# Nanobody substitutions against a bacterial Hg(II)-responsive transcriptional regulator

Target, the Hg(II)-responsive transcriptional regulator: MRISDLEAATGVGRHALRYYEREGLLGEIPRGHNNYRDYPQSLTKQVKLLRGMQSLGFSLAEIREVLESLRARGIDCADGARLVADKRARVEQQIRDLRNVSRLLRAEQLRLEDSARQHGRLAD

Starting nanobody, numbered sequentially along the chain: QVQLVESGGGLVQAGGSLRLSCAASGRTDDIDITGWFRQAQGKEREFVATINFVLESTYYTNSVKGRFTISRDDATNTVYLQMNSLKPEDTAIYYCAAKEYDPNRPFSVEGPYDYWGQGTQVTVSS

Every structure and binding change here was computed, and none was measured.

## Variant 1: P103D

The binder's P103, in CDR3, rested against target L60. Basically, P103D pushed predicted binding upward, and it became the reference.

The aspartate packed against target S59 and L60 and hydrogen-bonded to the L60 backbone. That bond, which proline's side chain cannot make, probably helped.

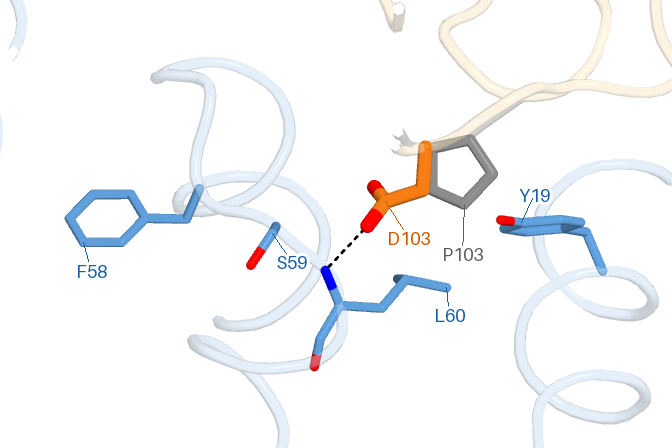
P103D (old side chain gray, new orange) beside target Y19, F58, S59 and L60 (blue). These views use one predicted model apiece and draw its polar contacts as dashes; the discussion ignores those that don't recur across predictions.

## Variant 2: D30H/D103Y/F107H

The binder's D30, in CDR1, formed a salt bridge with target R22, D103 held S59 and L60, and F107 had no lasting contact. The model marked this trio as a probable better binder, and it was carried forward.

H30 packed against R22, while binder E100 took up a salt bridge to it. Y103 reached target Y19, E23, L60 and A61 and hydrogen-bonded to R64; H107 made no stable contact. The ring's broader coverage may have helped, though the substitutions were not tested separately.

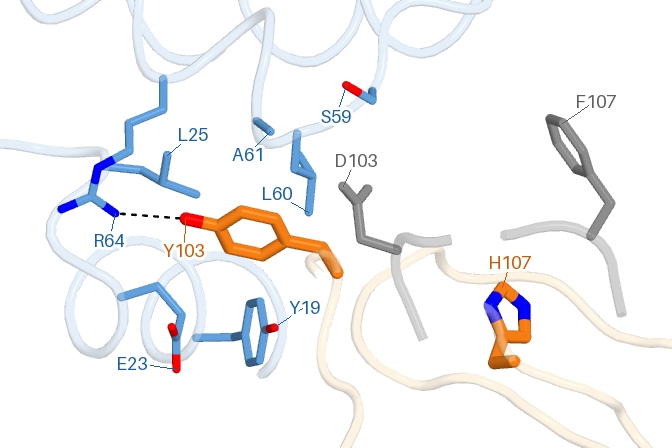
D103Y and F107H, with target Y19, E23, L60, A61 and R64.

## Variant 3: Y101L/N104D/P106A

In CDR3, Y101 packed against target Y19 and bonded to it through the backbone, N104 grazed target A61, and P106 had no consistent partner. The combination improved predicted binding and became the reference.

L101 kept the Y19 packing, and A106 remained unengaged. D104 lay against target S59 and hydrogen-bonded to the L60 backbone, recovering the kind of anchor D103 had provided. That is a plausible but unisolated source of the gain.

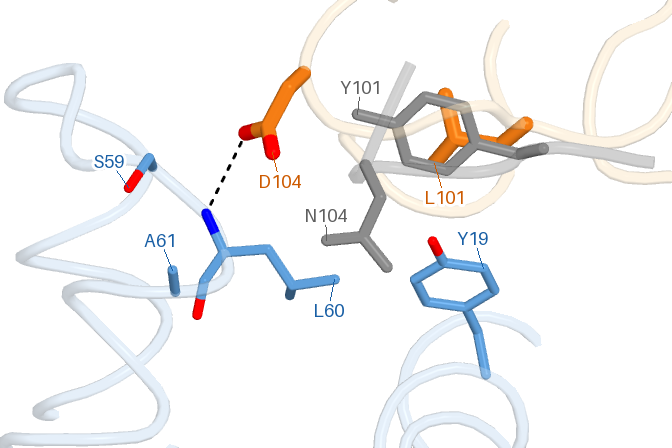
Y101L and N104D near target Y19, S59, L60 and A61.

## Variant 4: D29S/F53W/V54P

The binder's D29 made a backbone hydrogen bond to target R22. In CDR2, F53 leaned on target H15, while V54 packed against Y19 and Y20 and bonded to R51 through its backbone. With these substitutions in place, modelled binding was far worse than the reference's.

The model could not place the nanobody reliably. Proline may have distorted CDR2 or tryptophan crowded H15, but neither can be singled out.

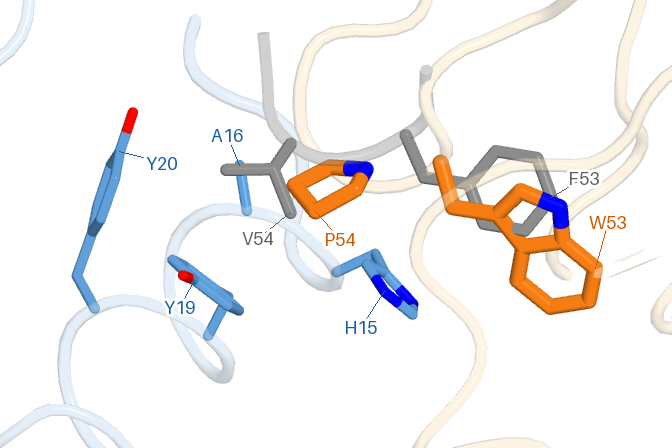
V54P and F53W laid onto the earlier pose, with target H15, A16, Y19 and Y20.

## Variant 5: Y103P

By now the binder's Y103 lay against target Q54 and L60. Restoring proline worsened predicted affinity, so tyrosine stayed.

P103 touched target E23 and L60 but not Q54, and neighbouring D104 lost its bond to the L60 backbone. Proline probably offered too little reach and constrained the loop.

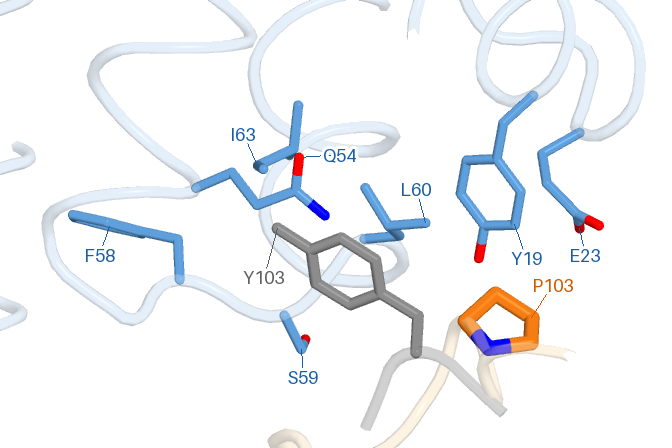
Y103P among target residues including E23, Q54 and L60.

## Variant 6: L55S

The binder's L55, in CDR2, packed against target Q54. L55S drove predicted binding sharply downward and was dropped.

Serine only brushed target R51 and Q54. Glutamine has a nonpolar stretch that leucine can cover, and the short, polar replacement likely left it exposed.

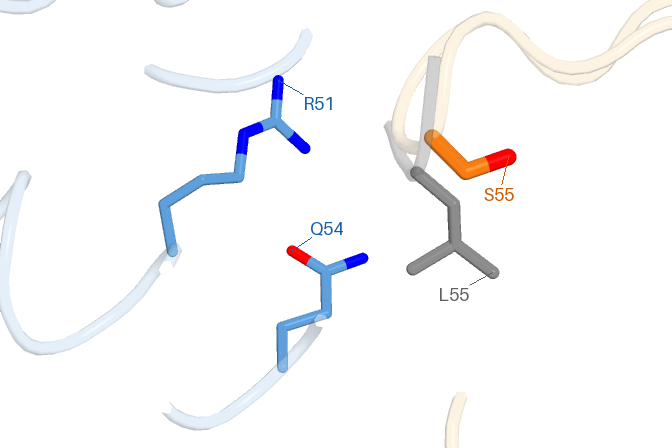
L55S beside target R51 and Q54.

## Variant 7: S108D

The binder's S108, in CDR3, had no lasting contact with the target. S108D came back as a probable better binder and became the reference.

D108 made no stable contact either, although framework R72 regained a hydrogen bond to target H15 that had disappeared in variant 3. The local contacts do not explain the gain.

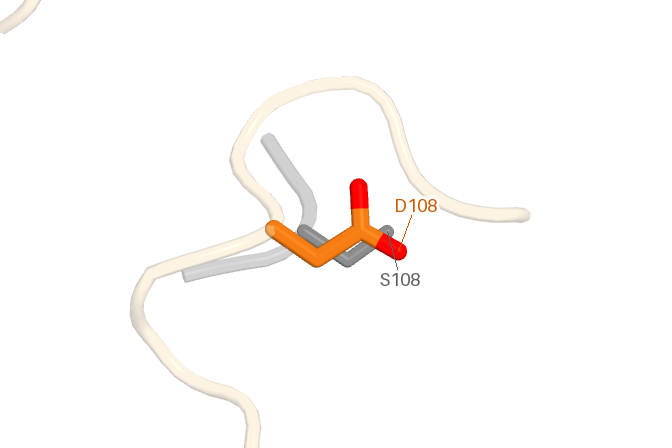
S108D, with no target residue close enough to draw.

## Variant 8: D29N/F53Y/Y103G

The binder's D29 bonded to target R22, F53 rested on H15, and Y103 now covered Q54, L60 and I63. This combination severely impaired predicted binding and was set aside.

Y53 kept H15, but N29 only skimmed H15 and R22, and G103 traded the ring's packing for a backbone bond to target E23. Binder E100 also lost its R22 salt bridge. Removing the ring was a likely contributor.

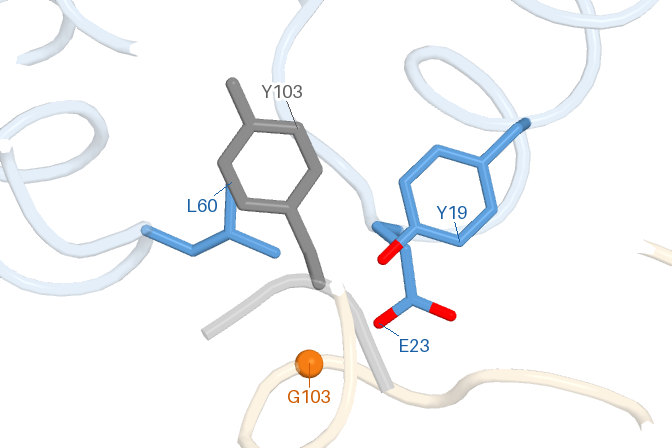
Y103G with target Y19, E23 and L60, the old binder laid onto the new pose.

## Variant 9: L55S/E100Y/L101W

The binder's L55 touched target Q54, and L101 touched Y19. E100 paired with target R22 while sitting near the like-charged E23. With all three replaced, the target was predicted to be engaged far less well than by the reference.

W101 held Y19, but Y100 found no steady partner, S55 made only glancing contact, and binder E56 lost its salt bridge to target R51. L55S had been damaging alone, so the other substitutions' effects remain unclear.

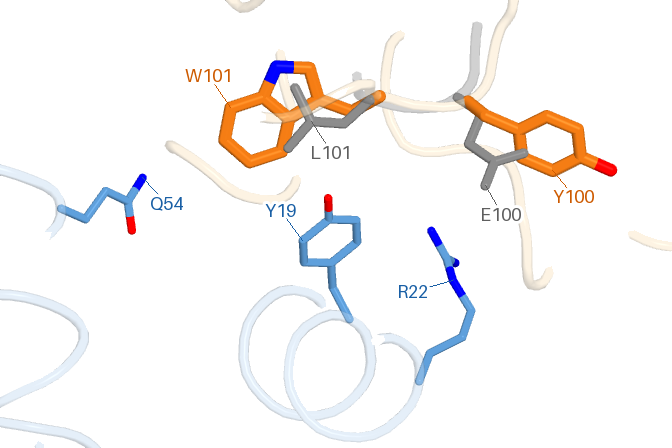
E100Y and L101W near target Y19, R22 and Q54.

## Variant 10: F53Y

The binder's F53 packed against target H15. F53Y left predicted affinity about the same, and the reference was retained.

Tyrosine preserved that packing, although binder R72 lost its H15 contacts. Either ring apparently serves, which points toward the other substitutions as the trouble in variant 8.

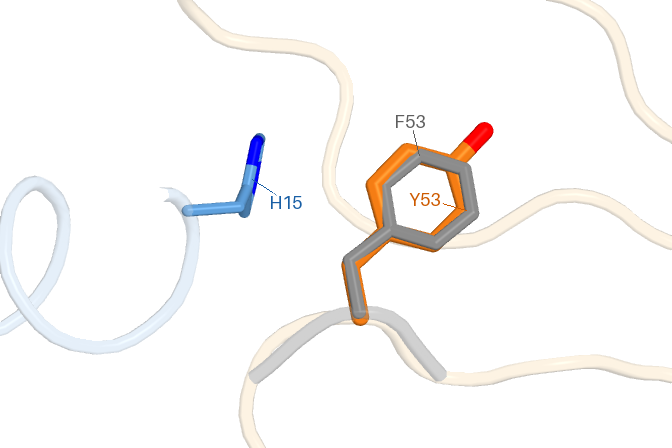
F53Y beside target H15.

## Variant 11: L55Q/E56Y/D104Y

The binder's L55 covered target Q54, E56 bonded to the G13 backbone and paired with R51, and D104 held S59 and the L60 backbone. Together, the substitutions pushed predicted binding steeply downward.

No trustworthy pose emerged. Losing a leucine and both carboxylates probably weakened CDR2 and CDR3 anchors at once.

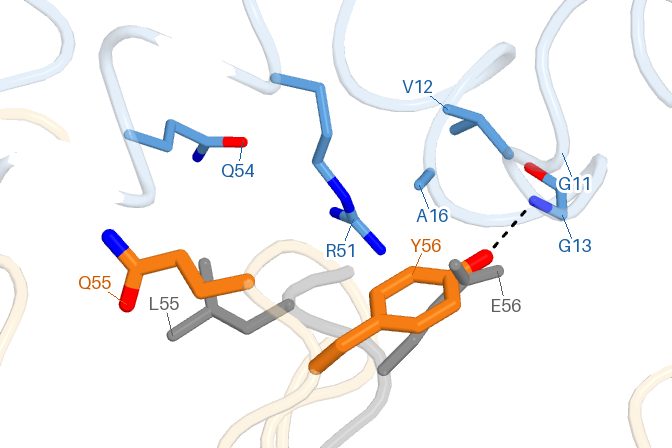
E56Y and L55Q, with target G13, A16, R51 and Q54.

## Variant 12: D32T/L55V/E56D

The binder's D32, in CDR1, hydrogen-bonded to target H15, packed against Y19 and formed a salt bridge with R22. L55 met target Q54, and E56 linked G13 and R51. The model rated this a probably much worse binder.

Its placement was uncertain. Threonine cannot form a salt bridge, and valine and aspartate, though chemically conservative, may have been too short.

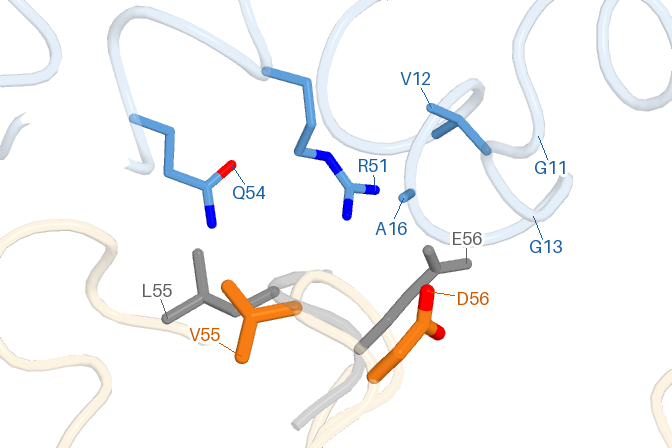
E56D and L55V, with target G13, A16, R51 and Q54.

## Variant 13: F53N/E100R/L101P

The binder's F53, E100 and L101 engaged target H15, R22 and Y19, respectively. These substitutions greatly impaired predicted binding.

The model settled on no convincing complex. A lost ring, a positive charge facing R22 and a proline within CDR3 were all possible causes.

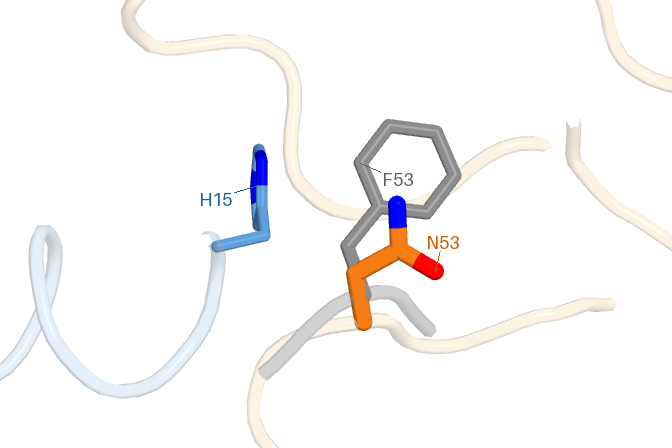
F53N beside target H15.

## Variant 14: L55S

The binder's L55, still against target Q54, was changed to serine again, this time with D108 present. Modelled binding was worse than the reference's, though the drop was smaller than in variant 6.

S55 again barely reached target R51 and Q54, and binder E56 lost its bonds to G13 and R51. Leucine may therefore also help position its neighbour.

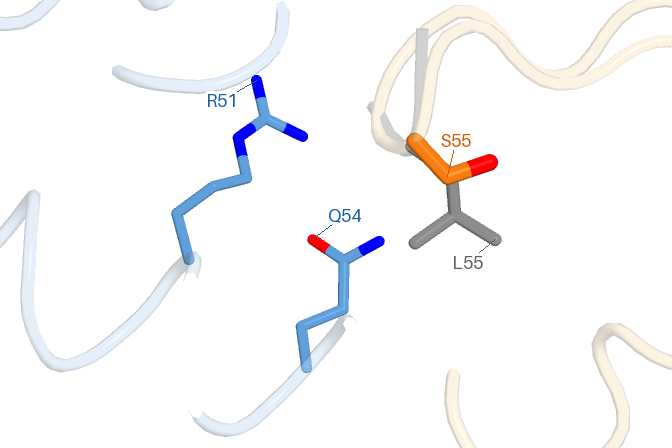
L55S with target R51 and Q54.

## Variant 15: D29E/L55P/Y103G

The binder's D29 bonded to target R22, L55 packed against Q54, and Y103 spanned Q54, L60 and I63. Predicted affinity worsened greatly.

The pose could not be determined with confidence. Both side chains covering Q54 were gone, a plausible cause, while the part played by D29E is unknown.

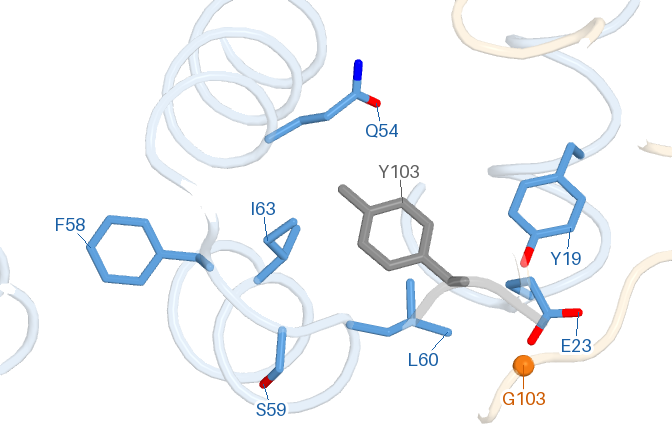
Y103G laid onto the earlier pose, with target residues including Q54, L60 and I63.

## Variant 16: H30D/E100K/L101Y

The binder's H30 and E100 both engaged target R22, and L101 rested on Y19. The trio sent predicted binding a long way down.

Y101 kept Y19, but neither D30 nor K100 held a steady contact, and binder L55 slipped off target Q54. Lysine was probably a poor partner for R22, and restoring D30 did not restore its original salt bridge.

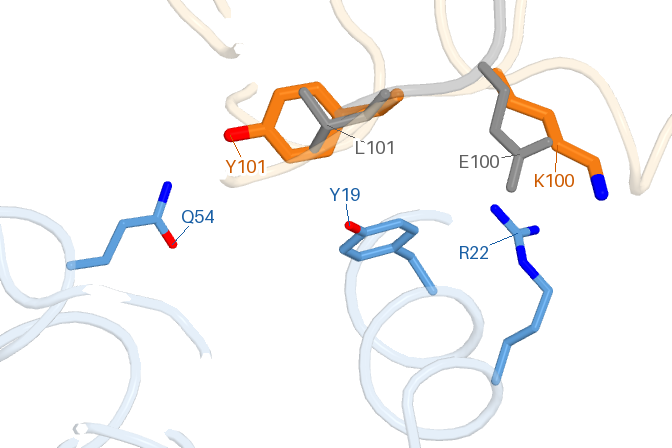
L101Y and E100K near target Y19, R22 and Q54.

## Variant 17: D32T/L55K/L101W

The binder's D32 linked target H15, Y19 and R22, L55 touched Q54, and L101 touched Y19. The prediction was a much worse binder, leaving the reference unchanged.

No reliable pose was found. D32T removed a charge partner for R22 and lysine may have been repelled by target R51, but their effects cannot be separated from tryptophan's.

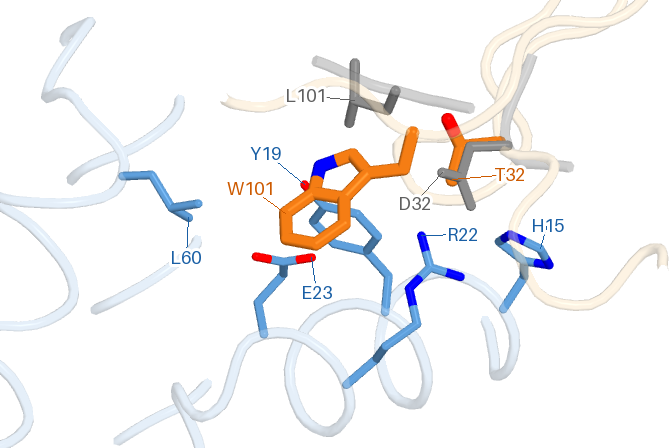
L101W and D32T laid onto the earlier pose, with target H15, Y19 and R22.

## The best design and what the target wants

Variant 7 was the best overall, carrying D30H/Y101L/P103Y/N104D/P106A/F107H/S108D. It was predicted to bind far better than the starting nanobody, with moderate confidence in the interface.

Final sequence: QVQLVESGGGLVQAGGSLRLSCAASGRTDHIDITGWFRQAQGKEREFVATINFVLESTYYTNSVKGRFTISRDDATNTVYLQMNSLKPEDTAIYYCAAKELDYDRAHDVEGPYDYWGQGTQVTVSS

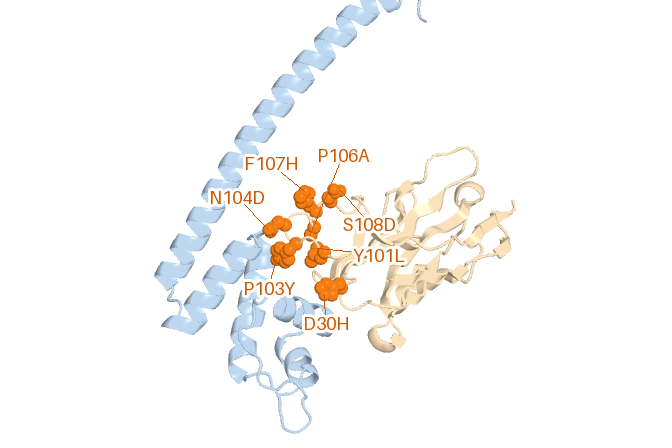
The final complex, with the target pale blue, the binder pale orange and substituted side chains as orange spheres.

The predictions favor packing around target Q54, L60 and I63, supplied by binder L55 and Y103. These have direct support from single substitutions. They also favor a ring at binder position 53 against target H15, either phenylalanine or tyrosine, and aspartate at 108, for reasons the contacts leave unclear.

With less direct evidence, they favor acidic binder residues: D32 and E100 facing target R22, E56 facing R51, and D104 at the L60 backbone. Nonpolar V54 and L101 on the binder cover target Y19.

The predictions argue against serine at binder position 55 and proline at 103. Glycine at 103, positive charge at 100, replacing D32 or E56, and proline at 54, 55 or 101 also look risky, though each was tested only alongside other substitutions.